# Nanobody design against a Streptomycetaceae PIN domain-containing protein

The starting design is a nanobody (VHH) modelled against a PIN domain-containing protein from Streptomycetaceae. Its CDR1, CDR2 and part of its framework lie along a helical stretch of the target, while CDR3 reaches from that stretch to the neighbouring strands. Every structure and outcome described here is computed, and none is measured.

Target sequence: MIGGRILDTTALTAAARGSLYMQALLSIAHQRVIPLLVPTTALSDAYADLKTDAAHALSTIVQFPLLTVAPLDEADARGAGILRANVEGEASTTAGHVAYLAAARQWPVITGDPERLRALYPDIETEALP

Starting design: QVQLVETGGGLVQPGGSLKLSCAASGSNPDYDMMGWYRQAPGKQRELVATMLSDGNTLSEDSVKGRFTISRDNAKNTVYLQMNSLKPEDTAVYYCNAAELDDRIIDYWGQGTQVTVSS

Folding the sequences together gives this model.
Amino acid sequence: MIGGRILDTTALTAAARGSLYMQALLSIAHQRVIPLLVPTTALSDAYADLKTDAAHALSTIVQFPLLTVAPLDEADARGAGILRANVEGEASTTAGHVAYLAAARQWPVITGDPERLRALYPDIETEALP
Amino acid sequence: QVQLVETGGGLVQPGGSLKLSCAASGSNPDYDMMGWYRQAPGKQRELVATMLSDGNTLSEDSVKGRFTISRDNAKNTVYLQMNSLKPEDTAVYYCNAAELDDRIIDYWGQGTQVTVSS
């Protein structure tokens, strides 16, 4: 049985900017009924990085039926915070949220920066953007 | 054991054409996508064109209208017809087939050089 996928900020911005790889991945996920999870913190960071046309594209992507936006609730905030506390140096709230959801769901993360996430959760499964 | 073999690369003048072929050997698995990446010197490998299992095709904006991907199911072969070639298209072209399972399983060809220069 195929599990779901988590999209981090880099995956969201790549998709919004028309990444061919992300278009292919989203199409395959739709055809195979693979659920997609978007941490709300990653969504916020993606909107902050995008120009108007790409931000509009991201809003369309988020409306896909198999895609769920995961809020940073109290339990997720605690889990994300604990992961961040174990890393020397800076670890963003978004990176902690993504890593925590990956640990909780045991789903791979689609990311352009797998090493950042592995610093937070060493056993994380990632699928690297080209 | 799956093997992908590319043919059709070479040297061509700007405005010329090439047709790349990628034949899959071994078992006949049902890939989720099969297509072409390219890598120019000093650049990251990028997806150029791919065919999904439902027959839909995707291609980069920079090659739309110039490159056409097609498939011969009887021969387990995917083709990339490259027209109106530009020096910017110079790269090693790799055939790729991918399955989305618990993780992405990728199969890669060895690559074929395409050089566009006068």

Residues are numbered sequentially along each chain, without an antibody numbering scheme. At one end of the helical stretch, the binder's Leu47, Leu58 and Glu60 gather around target Leu20. Further along, the binder's Asp32, Met33, Leu52 and Leu100 surround target Ile28. Binder Asp32 also forms a salt bridge with target Arg32, and binder Ser53 and Asp54 hydrogen-bond to target Gln31. On the strands, the backbone of binder Asp101 hydrogen-bonds to target Arg5, and binder Ile104 rests against target Glu127. This design is the current lead as the trials begin.

1. For D54T, the model expects binding to fall. In the current lead, Asp54 of CDR2 lies against target Gln31 and hydrogen-bonds to it. Threonine can also form hydrogen bonds, but its branched, neutral side chain may not meet the glutamine amide as well as a carboxylate does. The variant cannot be placed on the target with confidence, so this is an inference. Asp54 stays.

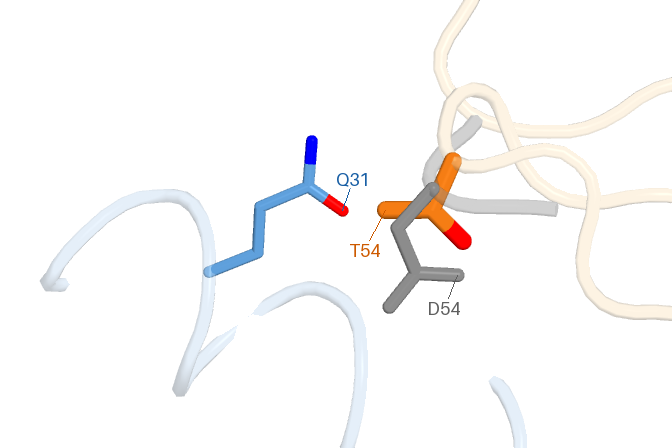
D54T beside target Gln31, with the old side chain in gray, the new one in orange and the target in blue. Only one of the repeated predictions is pictured each time, with dashes for its possible hydrogen bonds; the text counts only contacts that most of the models share.

2. Probably, L52P leaves the binder binding the target much less tightly. Leu52 of CDR2 makes a hydrophobic contact with target Ile28, whereas the proline variant has no reliable bound arrangement. Proline has less reach, restricts the backbone and lacks an amide hydrogen, so it may both lose the contact and distort the loop. The current lead is unchanged.

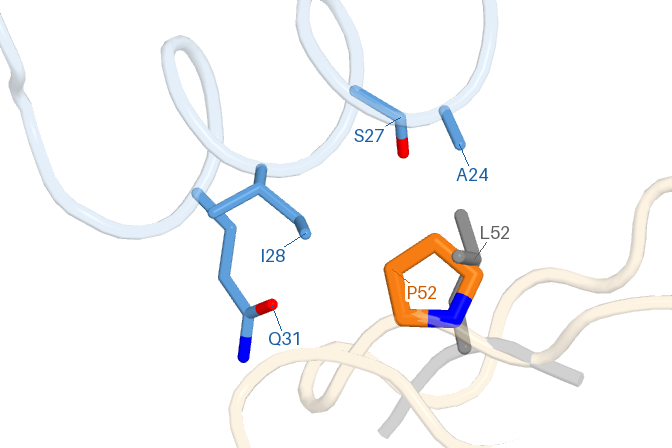
L52P with target Ala24, Ser27, Ile28 and Gln31.

3. Introducing L100Q into the binder greatly decreases its predicted affinity for the target. Leu100 of CDR3 nestles among target Leu25, Ile28 and Ile34, and its backbone hydrogen-bonds to target Arg32. With glutamine, the model no longer settles on a placement. A polar amide is plausibly a poor match for these aliphatic side chains, since burying it means giving up hydrogen bonds to water. The substitution is dropped.

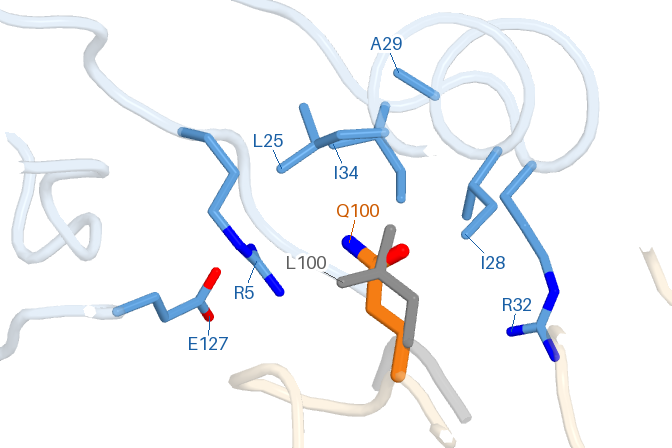
L100Q with target Arg5, Leu25, Ile28, Ala29, Arg32, Ile34 and Glu127.

4. L52T is predicted to be strongly unfavorable for binding. Threonine is shorter and more polar than the leucine that meets target Ile28, and the variant's position on the target is uncertain. Because threonine lacks proline's unusual backbone constraints, the two results together suggest that losing nonpolar bulk at binder position 52 is costly in itself. Leu52 stays.

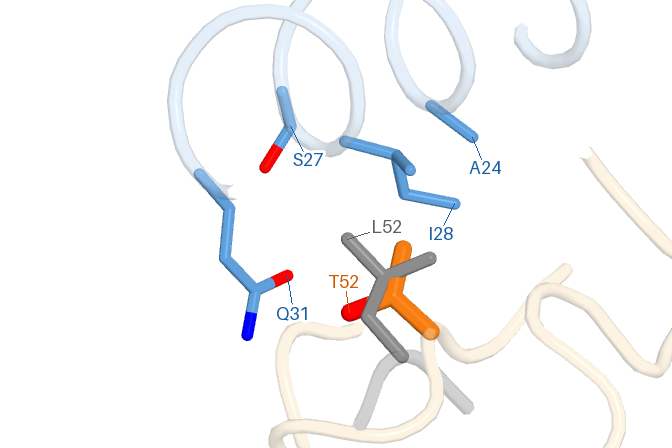
L52T with target Ala24, Ser27, Ile28 and Gln31.

5. For L58F, L100H and D102N together, the model expects binding to fall sharply. In the current lead, Leu58 of CDR2 covers target Leu20, Gln23 and Ala24, Leu100 sits in its hydrophobic patch, and Asp102 of CDR3 only grazes the target around its N-terminus. No dependable contacts emerge for the variant. A polar histidine may suit the patch poorly, or phenylalanine may crowd the helix, but the effects cannot be separated. None of these substitutions is kept.

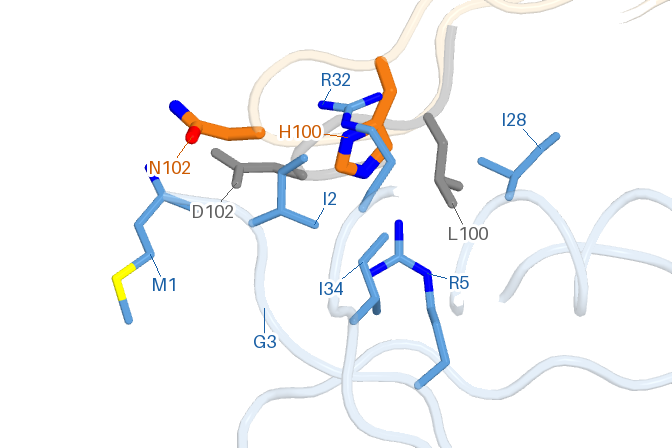
L100H and D102N, laid onto the earlier design's pose, with target Met1, Ile2, Gly3, Arg5, Ile28, Arg32 and Ile34.

6. D32E probably leaves the binder holding the target much less tightly, according to the model. Asp32 of CDR1 lies against target Ile28 and Arg32 and pairs with the arginine's positive charge. Glutamate keeps the negative charge, yet the variant has no well-defined bound position. Its extra methylene may carry the carboxylate past the spot where the salt bridge fits, which suggests that charge alone is not enough. Asp32 stays.

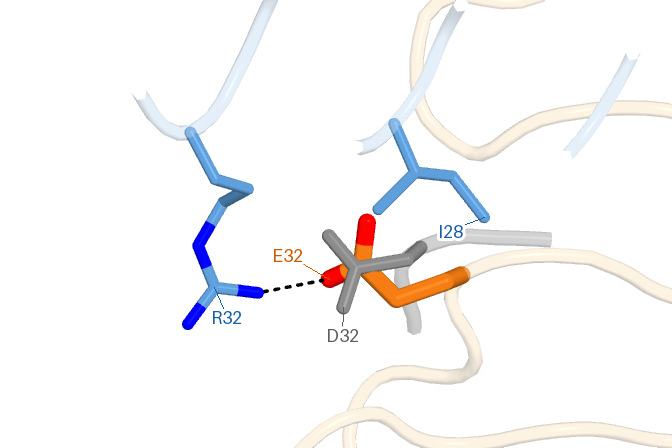
D32E with target Ile28 and Arg32.

7. Introducing L58Y, L100V and R103E greatly decreases the binder's computed affinity. Tyrosine puts a large ring where Leu58 meets the target helix, and valine shortens the side chain that reaches target Leu25, Ile28 and Ile34. Arg103 of CDR3 only brushes target Arg5 and Glu127, but reversing its charge could bring repulsion from that glutamate. The variant's placement is unresolved, and any of the changes could be responsible. The current lead stands.

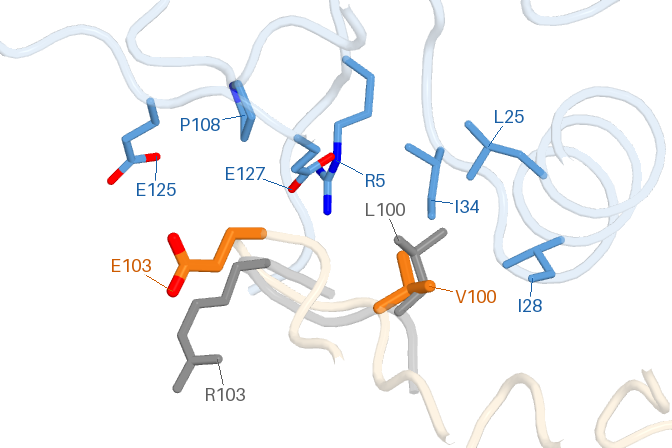
L100V and R103E with target Arg5, Leu25, Ile28, Ile34, Pro108, Glu125 and Glu127.

8. D32T is strongly unfavorable for modelled binding. Threonine has no charge with which to replace the salt bridge between binder Asp32 and target Arg32, and the model finds no convincing complex. A small polar side chain appears to be insufficient here, so the substitution is dropped.

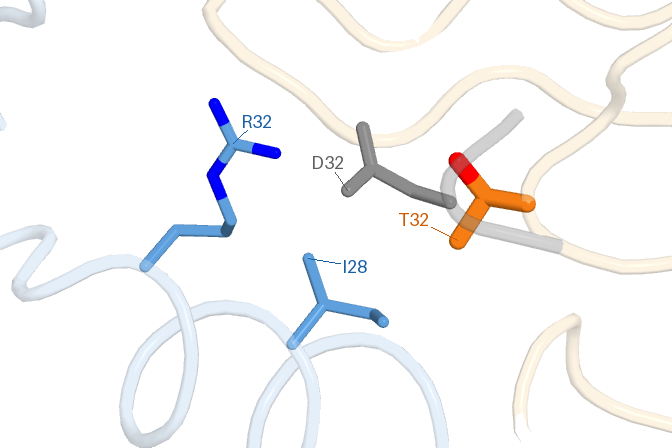
D32T with target Ile28 and Arg32.

9. For D102Y, the model expects binding to fall. Binder Asp102 makes only glancing contact with target Met1, Ile2, Gly3, Arg5, Pro108 and Glu127, and the tyrosine variant cannot be positioned reliably. These contacts do not explain the loss, although a bulky ring might be hard to accommodate or might alter the shape of CDR3. Asp102 stays.

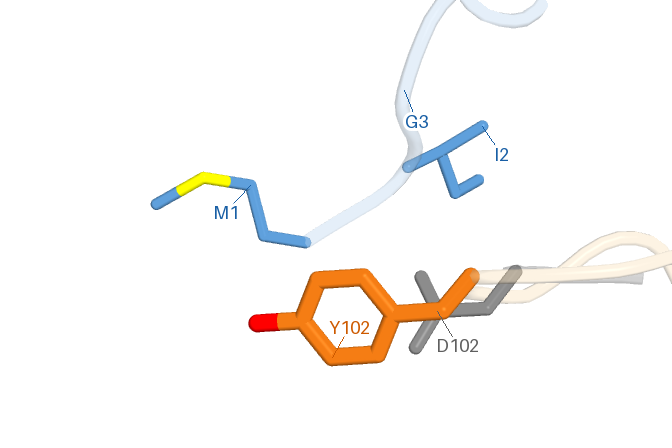
D102Y with target Met1, Ile2 and Gly3.

10. In the prediction, D32N probably leaves the binder binding much less tightly. Asparagine is close to aspartate in size and shape but cannot form a salt bridge with target Arg32, and the bound arrangement again becomes uncertain. Taken with D32E and D32T, this suggests that binder position 32 needs both a negative charge and a short side chain. The current lead is unchanged.

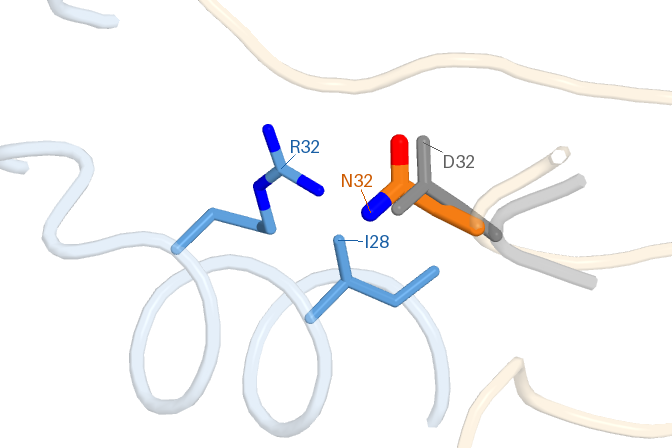
D32N with target Ile28 and Arg32.

11. Introducing A98L into the binder increases its predicted affinity for the target. Ala98 of CDR3 has no consistent contact with the target, whereas leucine reaches just far enough to touch target Tyr21 and Ile28 lightly. Binder Met33 also gains a contact with Tyr21. The larger nonpolar side chain may fill spare room beside the helix and help its neighbours settle against it. A98L is carried forward in the current lead.

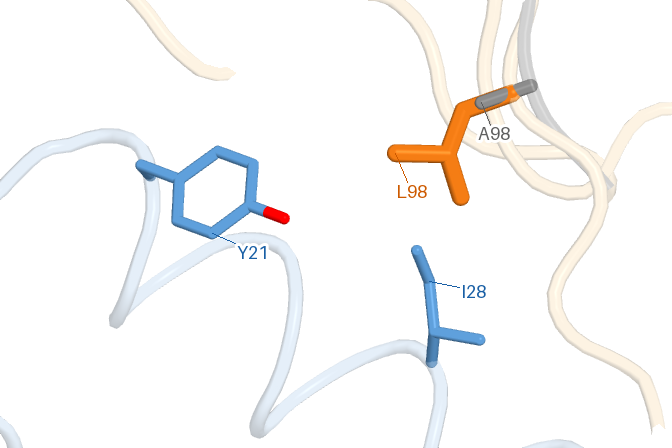
A98L with target Tyr21 and Ile28.

12. I104R is predicted to be strongly favorable for binding. In the current lead, Ile104 of CDR3 rests against target Leu25 and Glu127, with a backbone hydrogen bond to the glutamate. Arginine keeps both interactions with Glu127 and adds hydrogen bonds to target Tyr21 and the backbone of target Ala128. It gives up the contact with Leu25, which binder Leu100 now picks up again. The gain plausibly comes from a long side chain whose guanidinium reaches polar groups that isoleucine cannot bond with, and its positive charge may also suit the nearby glutamate. I104R joins A98L in the current lead.

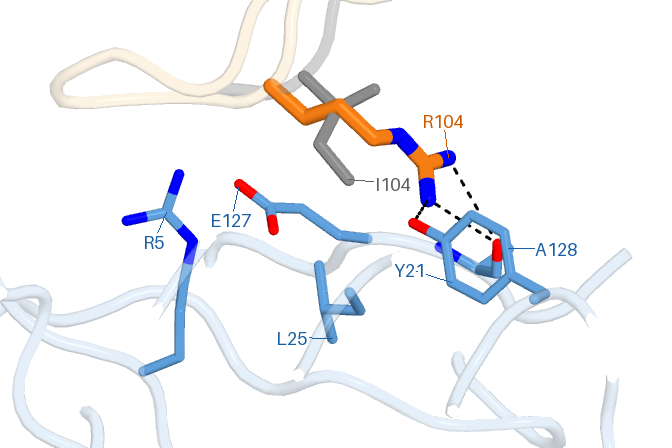
I104R with target Arg5, Tyr21, Leu25, Glu127 and Ala128.

13. For L52N, L100G and D102N together, the model expects binding to fall steeply. In the current lead, binder Leu52 contacts target Ala24 and Ile28, Leu100 contacts target Arg5, Leu25, Ile28 and Ile34, and Asp102 hydrogen-bonds to the backbone of target Gly3. The variant yields no trustworthy complex. Losing both leucines probably strips much of the nonpolar cover from Ile28, in keeping with the earlier single substitutions, though no one change can be blamed here. None is kept.

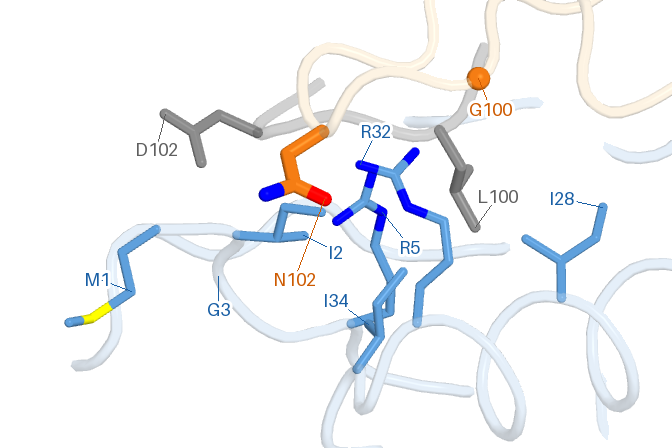
L100G and D102N, laid onto the earlier design's pose, with target Met1, Ile2, Gly3, Arg5, Ile28, Arg32 and Ile34.

14. N56K, L100W and D106Q together are expected to leave the binder binding the target more tightly. Asn56 of CDR2 has no stable contact, while lysine reaches target Ser27 and hydrogen-bonds to it. Trp100 keeps leucine's contacts with target Arg5, Leu25, Ile28 and Ile34, along with the backbone hydrogen bond to Arg32. It also extends to target Ala29 and Ile110 and hydrogen-bonds to target Glu127. Binder position 106 makes no lasting contact as either residue, and binder Met33 gains a contact with target Ala24. The indole seems well suited to this pocket, offering a broad nonpolar face and a hydrogen-bond donor, but the trial does not isolate its contribution. All three substitutions enter the current lead.

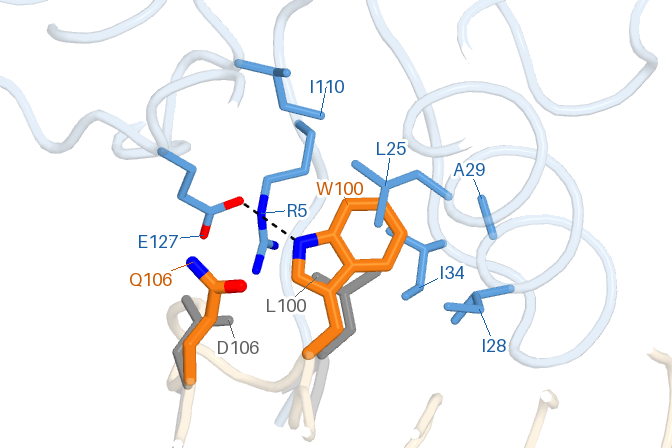
L100W and D106Q with target Arg5, Leu25, Ile28, Ala29, Ile34, Ile110 and Glu127.

15. Introducing L52I leaves the binder's predicted affinity about the same. Leu52 contacts target Ile28 in the current lead, and isoleucine keeps that contact while also meeting target Ala24. Unlike proline and threonine, it preserves leucine's size and hydrophobic character, which probably explains why it is tolerated. With no clear gain, the current lead keeps Leu52.

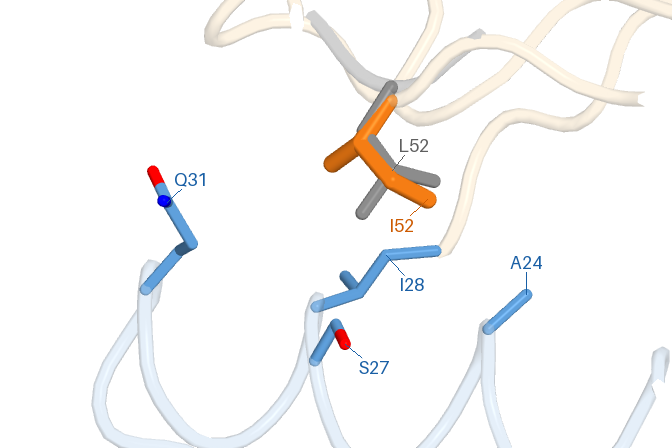
L52I with target Ala24, Ser27, Ile28 and Gln31.

The best design overall is the one from trial 14, which carries N56K, A98L, L100W, I104R and D106Q. Its predicted binding is far better than that of the starting design, and its interface is modelled with confidence. In this complex, binder Leu98 sits against target Tyr21, and the binder's framework residue Tyr37 meets target Pro130.

Final design: QVQLVETGGGLVQPGGSLKLSCAASGSNPDYDMMGWYRQAPGKQRELVATMLSDGKTLSEDSVKGRFTISRDNAKNTVYLQMNSLKPEDTAVYYCNALEWDDRRIQYWGQGTQVTVSS

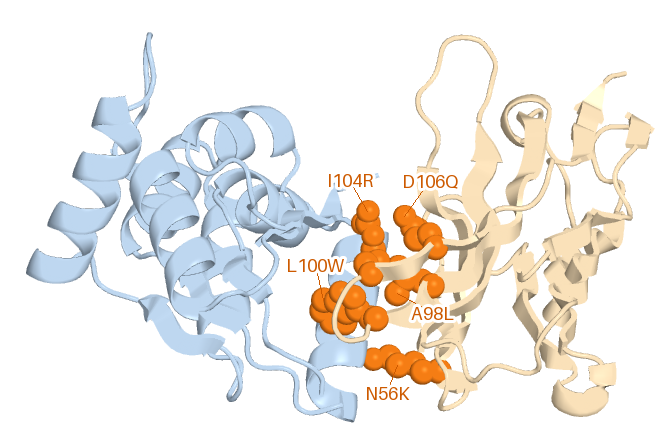
The whole final complex, with the target in pale blue, the binder in pale orange and the side chains that differ from the start as orange spheres.

Against this target, the predictions favor a binder that covers the helical face from Leu20 to Ile28 with nonpolar side chains. Binder Met33, Leu47, Leu52, Leu58 and Leu98 supply that cover. Position 52 accepts leucine or isoleucine, and position 98 does better with leucine than with alanine. Binder position 100 calls for a large hydrophobic residue in the pocket lined by target Leu25, Ile28 and Ile34. Leucine serves, and tryptophan reaches further, although it is tested only alongside other substitutions.

Around this core, the predictions favor polar side chains of particular length and charge. The clearest cases are aspartate at binder position 32 for target Arg32, and arginine at binder position 104 for target Tyr21, Glu127 and Ala128. Aspartate is preferred to threonine at position 54, opposite target Gln31, and lysine at position 56 offers a hydrogen bond to target Ser27 whose separate value is unknown. The changes to avoid, on this computed evidence, are lengthening or neutralizing Asp32, putting small or strongly polar residues at positions 52 and 100, and placing tyrosine at position 102.